Scientist: The target is a DUF1798 domain-containing protein: MKNEALIQSSEKLMQYNNEANVKKRELTEYDFYKDMKPFVDMVDEELKKWKELAYKWIKEEKPKYIHVQQIDQVYDNLQTNVLQCFVNKGKGKRFFETHQAISYTLQNIVEQCK

The starting binder is a nanobody: EVQLLESGGGEVQPGGSLRLSCAASGFSISSYLMSWYRQAPGKQREWVSTISRTGRTFYAESVKGRFTISRDNAKNTLYLQMSSLRAEDTAVYYCAKTDSVLAALFGLGEIYWGQGTLVTVKP

A model of the two together, with the target as the first chain:
Amino acid sequence: MKNEALIQSSEKLMQYNNEANVKKRELTEYDFYKDMKPFVDMVDEELKKWKELAYKWIKEEKPKYIHVQQIDQVYDNLQTNVLQCFVNKGKGKRFFETHQAISYTLQNIVEQCK
Amino acid sequence: EVQLLESGGGEVQPGGSLRLSCAASGFSISSYLMSWYRQAPGKQREWVSTISRTGRTFYAESVKGRFTISRDNAKNTLYLQMSSLRAEDTAVYYCAKTDSVLAALFGLGEIYWGQGTLVTVKP
């Protein structure tokens, strides 16, 4: 299936975005090795893979409604929302608006790849 | 070639202020998670602060409210404004270029470090 790797990676990032949202609301104490490091490693590794796949897709297929800037925004926003799950938590209206923006862009990528 | 050059360290009395600078070359600081770390004699490097590509800022609890990270993208320079300095802030301060949460928070994985600048807060 064309673009299967990008679809699968985008769906995995949607899952991580939702996990970060749950952790932001519910996680009050955590252990670095049991809780933080495994999640951070998964997100960082998948984001790097996803960004390369997405840049290639944009270069080769030139989708109408997805541009490099949106890829860069998802990359930074998900990394920093994951960071905020563990440090400087606060109530953060910005966190939840960012969560929604990430979801919107990833859904659009998946739809345009089908 | 990636280069990071810290400056602005020195001796200061408790309660004093200093501003650290990190001049970067070979890359754009706006494209990375830029961080400050510090290392006191005989201790491990510890994370101090991070600024994201979009300007979100994060601080270790020990410095929150006293230190402010900022950057000037036109000068490609990262800053750390330190105030209300304490003896326990005495350390070599390092600027770091990172591209992952793990590197930004814990100094693990792939990081490019500067040479460091010494801050001494007298007892």

Where does it sit?

Colleague: On a mostly helical surface. The target offers a hydrophobic patch around F32, M36, V40, L83 and V87, with acidic D44 nearby, and a polar stretch including D76, Q79, T80 and Q84. The binder's CDR3 covers the patch, helped by framework W47, while CDR2 meets the polar stretch. Numbering is sequential along each chain, with no antibody scheme. All structures and binding outcomes here are computed predictions, not measurements.

Scientist: What happens with Y59→G and S100→A together?

Colleague: Predicted binding is greatly reduced. In the starting baseline, binder Y59 makes a backbone hydrogen bond to target N88, and binder S100 grazes target D44 and Q79. The variant has no reliable placement. Glycine may loosen CDR2, but the two mutations cannot be judged separately.

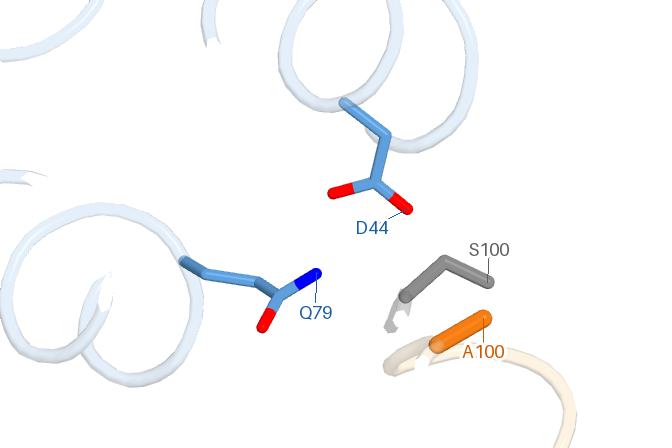
S100→A beside target D44 and Q79, with the old side chain gray, the new one orange and target residues blue. The close-ups each come from a single predicted structure, whose polar contacts are dashed; a bond that most other predictions lack is treated as absent in the text.

Scientist: And R56→T, in CDR2?

Colleague: It ranks about the same, so the baseline stays. Arginine hydrogen-bonds to target T80, N81 and Q84, but lies near the target's positive R94. Threonine keeps only the packing against T80. Relief from repulsion, plus new bonds from binder S52 and T54 to T80, may offset the losses.

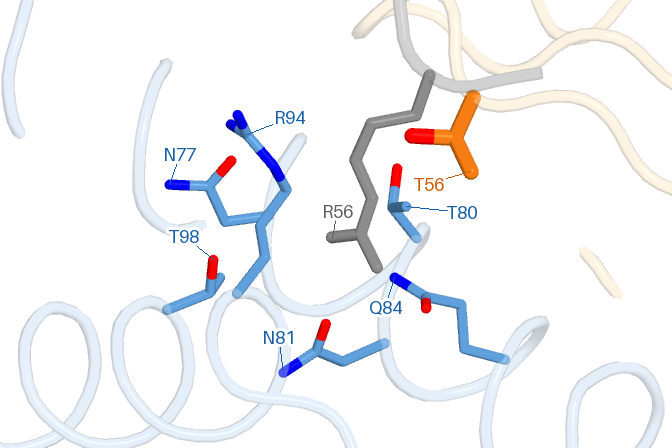
R56→T with target T80, N81, Q84 and R94.

Scientist: What about L33→F, in CDR1?

Colleague: That variant ranks far lower. Leucine only brushes target D76, Q79 and T80, yet with phenylalanine the complex becomes uncertain. Light contact need not mean spare room, and a rigid ring may not fit.

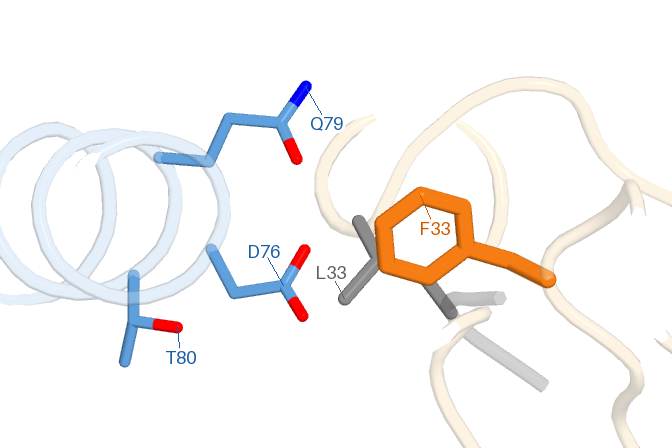
L33→F near target D76, Q79 and T80.

Scientist: How does D99→G fare?

Colleague: Predicted binding falls sharply. This CDR3 aspartate has a backbone hydrogen bond with target Q79, and no dependable pose emerges for the variant. Glycine's flexibility may unsettle the loop shape behind that bond.

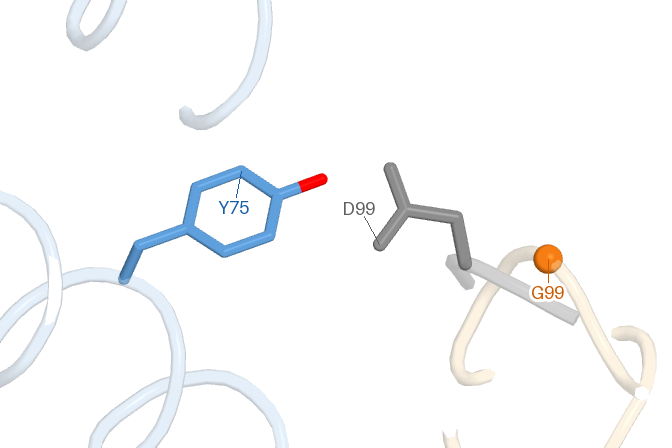
D99→G with target Y75.

Scientist: Suppose S100→F is paired with V101→K.

Colleague: The pair ranks much lower and cannot be placed reliably. Binder S100 makes little contact, but V101 nestles against target V40, Q79 and L83, with a backbone hydrogen bond to D44. Burying lysine's charge there is probably costly, though the bulky phenylalanine could also be responsible.

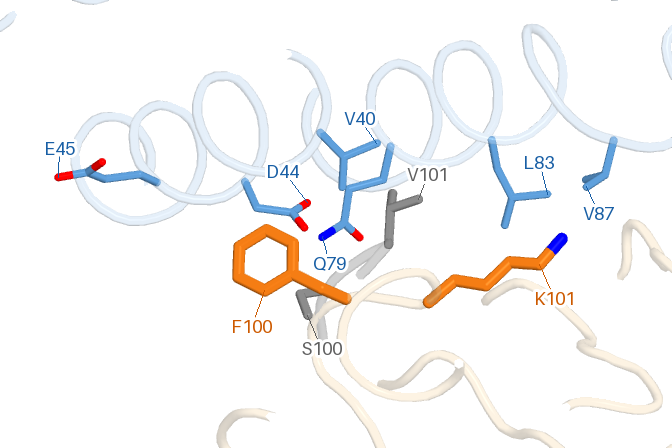
S100→F and V101→K laid onto the baseline pose, with target V40, D44, Q79 and L83.

Scientist: And S100→T with L102→A?

Colleague: Predicted binding is improved, and this becomes the baseline. Threonine packs against target D44, which serine only skimmed. Alanine gives up leucine's contacts with target F32, K37 and V40 but gains a backbone hydrogen bond to D44. Binder V101 also reaches target V82, and binder L108 meets target K37. The loop seems to settle differently, though neither mutation can take sole credit.

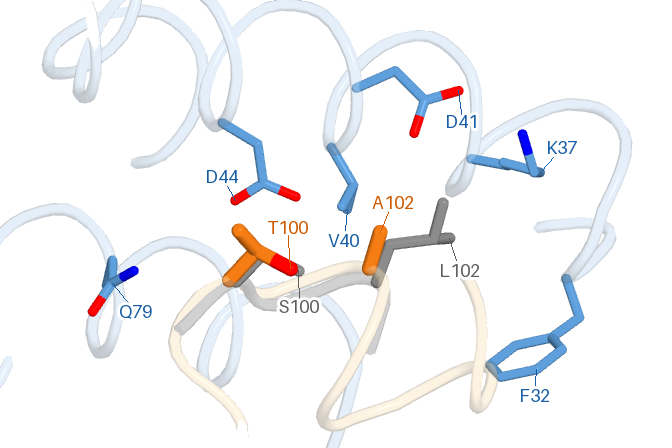
S100→T and L102→A with target F32, K37, V40 and D44.

Scientist: What does R53→L do?

Colleague: It reduces predicted binding. This CDR2 arginine lies against target Y75 and D76, forming a salt bridge and a backbone hydrogen bond with the latter. Leucine hardly reaches target D76 and Q79, and losing the charge pair is a likely cost.

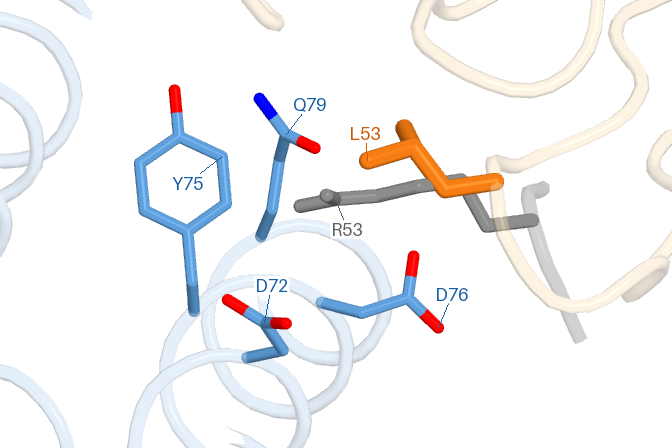
R53→L beside target Y75, D76 and Q79.

Scientist: How about F58→L, in the same loop?

Colleague: It ranks higher and is carried forward. Leucine touches the same target residues as phenylalanine: T80, L83 and Q84. Binder W47 and T50 now reach target L83, and binder S52 hydrogen-bonds to target D76, although binder R56 loses its bond to T80 and binder L105 leaves L83. The smaller hydrophobic side chain may let its neighbours seat more closely.

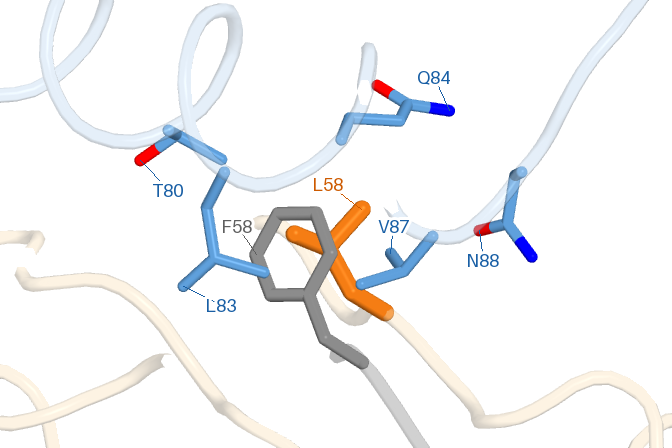
F58→L with target T80, L83 and Q84.

Scientist: What follows from R56→Y plus V101→R?

Colleague: A large reduction in predicted binding, with no trustworthy pose. Binder R56 has hydrogen bonds to target N77, N81 and Q84, while binder V101 sits among target V40, V82 and L83. As with lysine, a long charged side chain at 101 is suspect, but tyrosine's share is unknown.

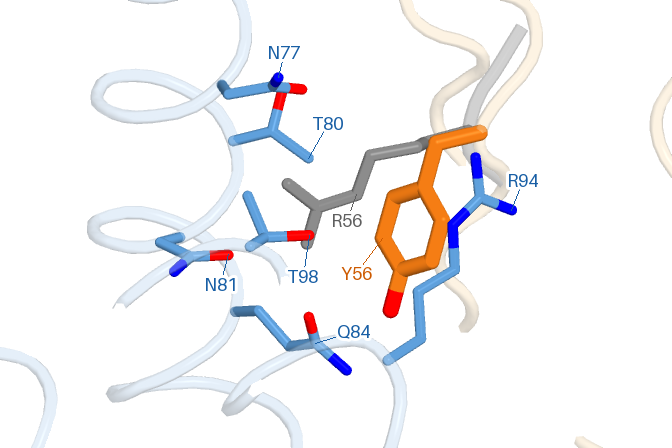
R56→Y laid onto the baseline pose, with target N77, N81, Q84 and R94.

Scientist: And S52→T?

Colleague: The variant ranks lower. Both side chains rest against target T80, but threonine loses serine's hydrogen bond to target D76. Binder R53 also loses its backbone bond there, and binder W47 and T50 come off target L83. The extra methyl may nudge CDR2 out of position.

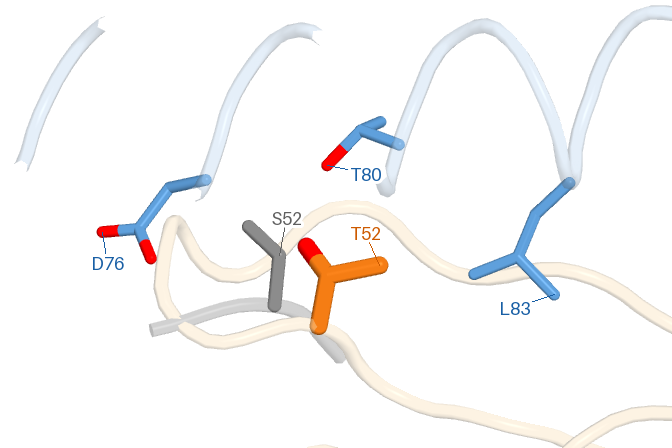
S52→T near target D76, T80 and L83.

Scientist: What does R56→T do on this baseline?

Colleague: Predicted binding is again essentially unchanged, and arginine stays. Threonine packs against target T80 and Q84, giving up arginine's hydrogen bonds and its proximity to target R94. Binder S52 switches its bond from target D76 to T80, and binder L33 replaces W47 and T50 against target L83. Arginine's network appears dispensable.

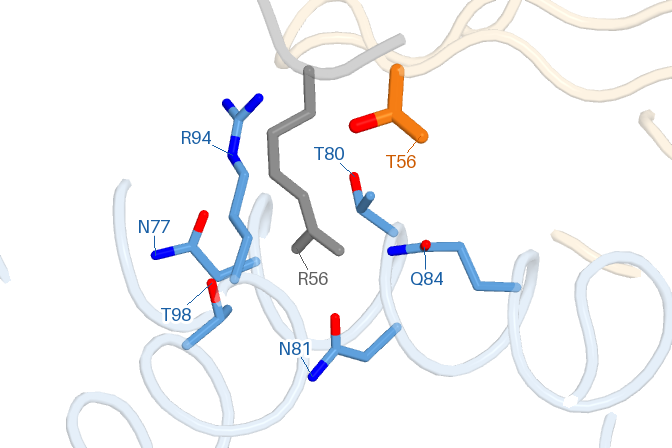
R56→T among target N77, T80, Q84 and R94.

Scientist: How do R56→L and A102→H do together?

Colleague: They rank far lower, and the binder's position is uncertain. Leucine cannot make arginine's side-chain hydrogen bonds to target N81 and Q84. Histidine may disturb the backbone bond between binder A102 and target D44. Either mutation, or both, could matter.

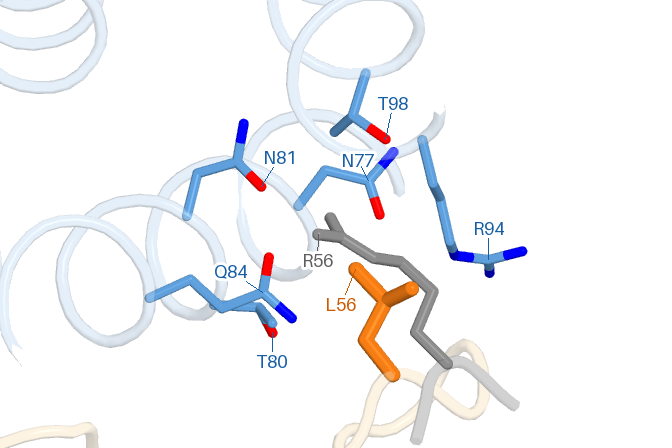
R56→L with target T80, N81, Q84 and R94.

Scientist: What about A104→V, in CDR3?

Colleague: This improves predicted binding and joins the baseline. Alanine scarcely reaches target L83, whereas valine packs against it. Binder L105 also regains L83, while binder W47 and T50 lose it. A slightly larger nonpolar side chain plausibly fills space beside that leucine.

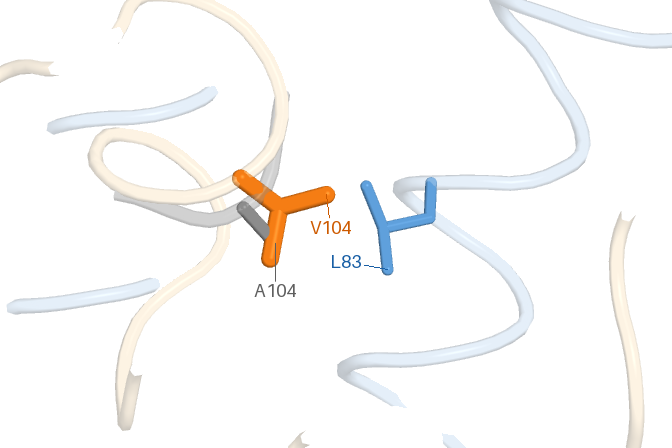
A104→V beside target L83.

Scientist: And R56→E?

Colleague: Predicted binding is strongly reduced, even though glutamate forms a salt bridge with target R94. Arginine's hydrogen bonds to target N77, N81 and Q84 disappear, and binder S52, R53 and T54 each lose a bond to target D76. Since threonine is tolerated on earlier baselines, losing arginine is unlikely to be the whole reason. A negative charge may disturb how CDR2 meets acidic D76.

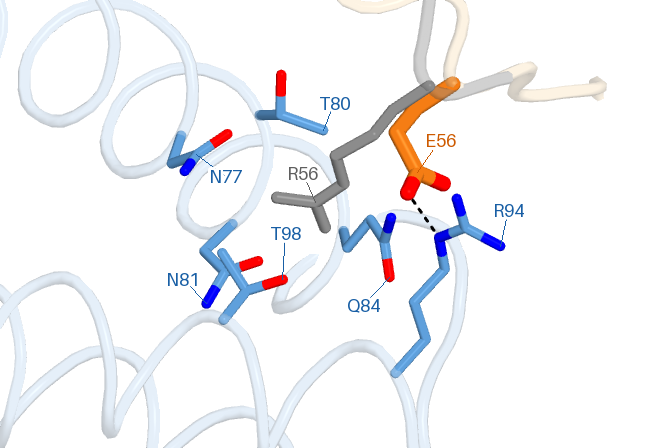
R56→E with target N77, N81, Q84 and R94.

Scientist: Suppose R53→S comes with L105→F.

Colleague: That ranks much lower. Serine hydrogen-bonds to target D76 but loses the salt bridge and the contacts with target Y75 and Q79. Phenylalanine keeps leucine's contacts with target L83 and F86 and adds M36 and V87, while binder Y59 loses its bond to target N88. The R53→L result points toward the missing arginine, but the ring's own effect is unresolved.

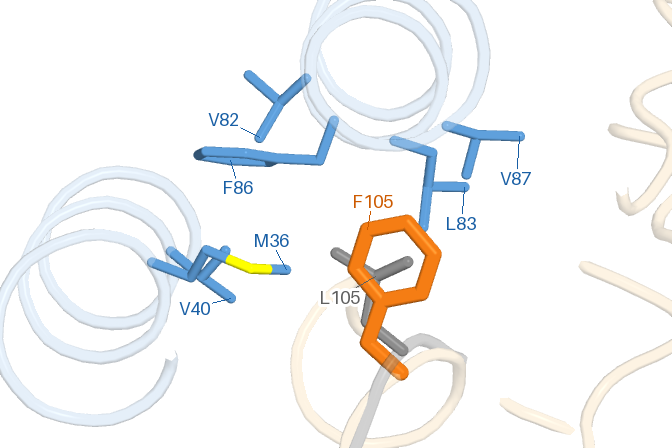
L105→F among target M36, L83, F86 and V87.

Scientist: What is the outcome for L58→R?

Colleague: Predicted binding drops steeply, leaving no convincing pose. Leucine lies against target T80, L83 and Q84. Both leucine and phenylalanine fit here, suggesting that this spot suits a hydrophobic group and accommodates a long, charged one poorly.

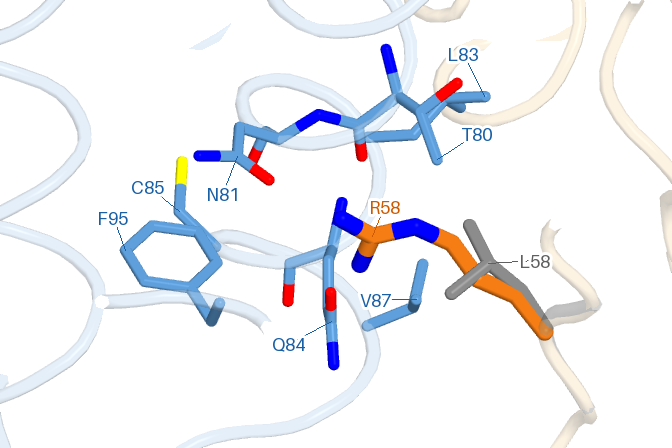
L58→R laid onto the baseline pose, with target T80, L83 and Q84.

Scientist: And S52→D with L105→Q?

Colleague: The variant ranks far below the baseline and has no reliable placement. Binder S52 hydrogen-bonds to target D76, so aspartate could bring two negative charges together. Glutamine would put a polar group where binder L105 meets target L83 and F86. Both explanations are plausible, and neither is isolated.

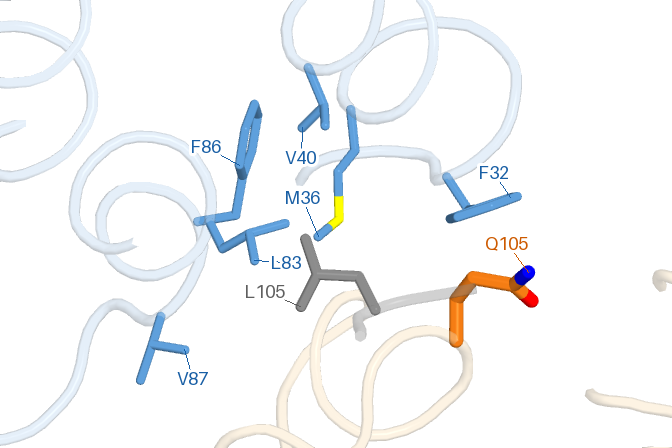
L105→Q with target M36, L83, F86 and V87.

Scientist: How does T54→N compare?

Colleague: It ranks roughly level, so threonine stays. Threonine packs against and hydrogen-bonds to target D76, while asparagine bonds to target N77 instead. Binder S52 loses its D76 bond, and binder L33 gains contact with target Q79. This position seems able to trade one polar partner for another.

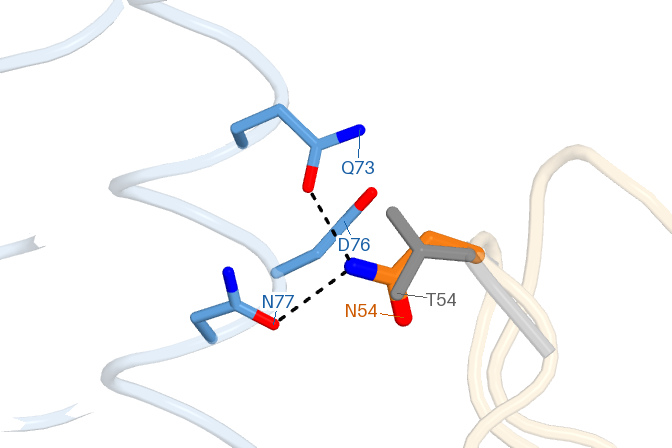
T54→N near target Q73, D76 and N77.

Scientist: Which design ranks highest overall?

Colleague: The one carrying F58→L, S100→T, L102→A and A104→V. Its predicted binding is greatly improved over the start, and its interface is modelled with confidence.

Its sequence is: EVQLLESGGGEVQPGGSLRLSCAASGFSISSYLMSWYRQAPGKQREWVSTISRTGRTLYAESVKGRFTISRDNAKNTLYLQMSSLRAEDTAVYYCAKTDTVAAVLFGLGEIYWGQGTLVTVKP

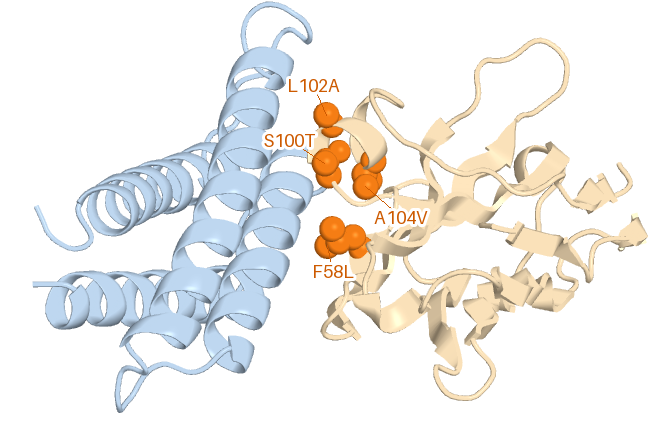
The final complex, with the target pale blue, the binder pale orange and side chains that differ from the start as orange spheres.

Scientist: So what does this target want from a binder?

Colleague: The predictions favor moderately sized hydrophobic side chains around target L83, supplied by binder L58, V101, V104 and L105. Binder F106 covers target F32, M36 and V40, and binder W47 covers target V87, though neither is varied. Beside target D44, the favored arrangement is binder T100 and A102 as a pair, with D99 retained.

Around target D76, the predictions favor a small serine at binder position 52, a salt-bridging arginine at 53, and a polar threonine or asparagine at 54. Position 56 accepts arginine or threonine.

They argue against glutamate at binder position 56, arginine at 58, phenylalanine at 33 and glycine at 99. Positive charge at 101, aspartate at 52 and glutamine at 105 also look risky, though that evidence comes only from paired mutations.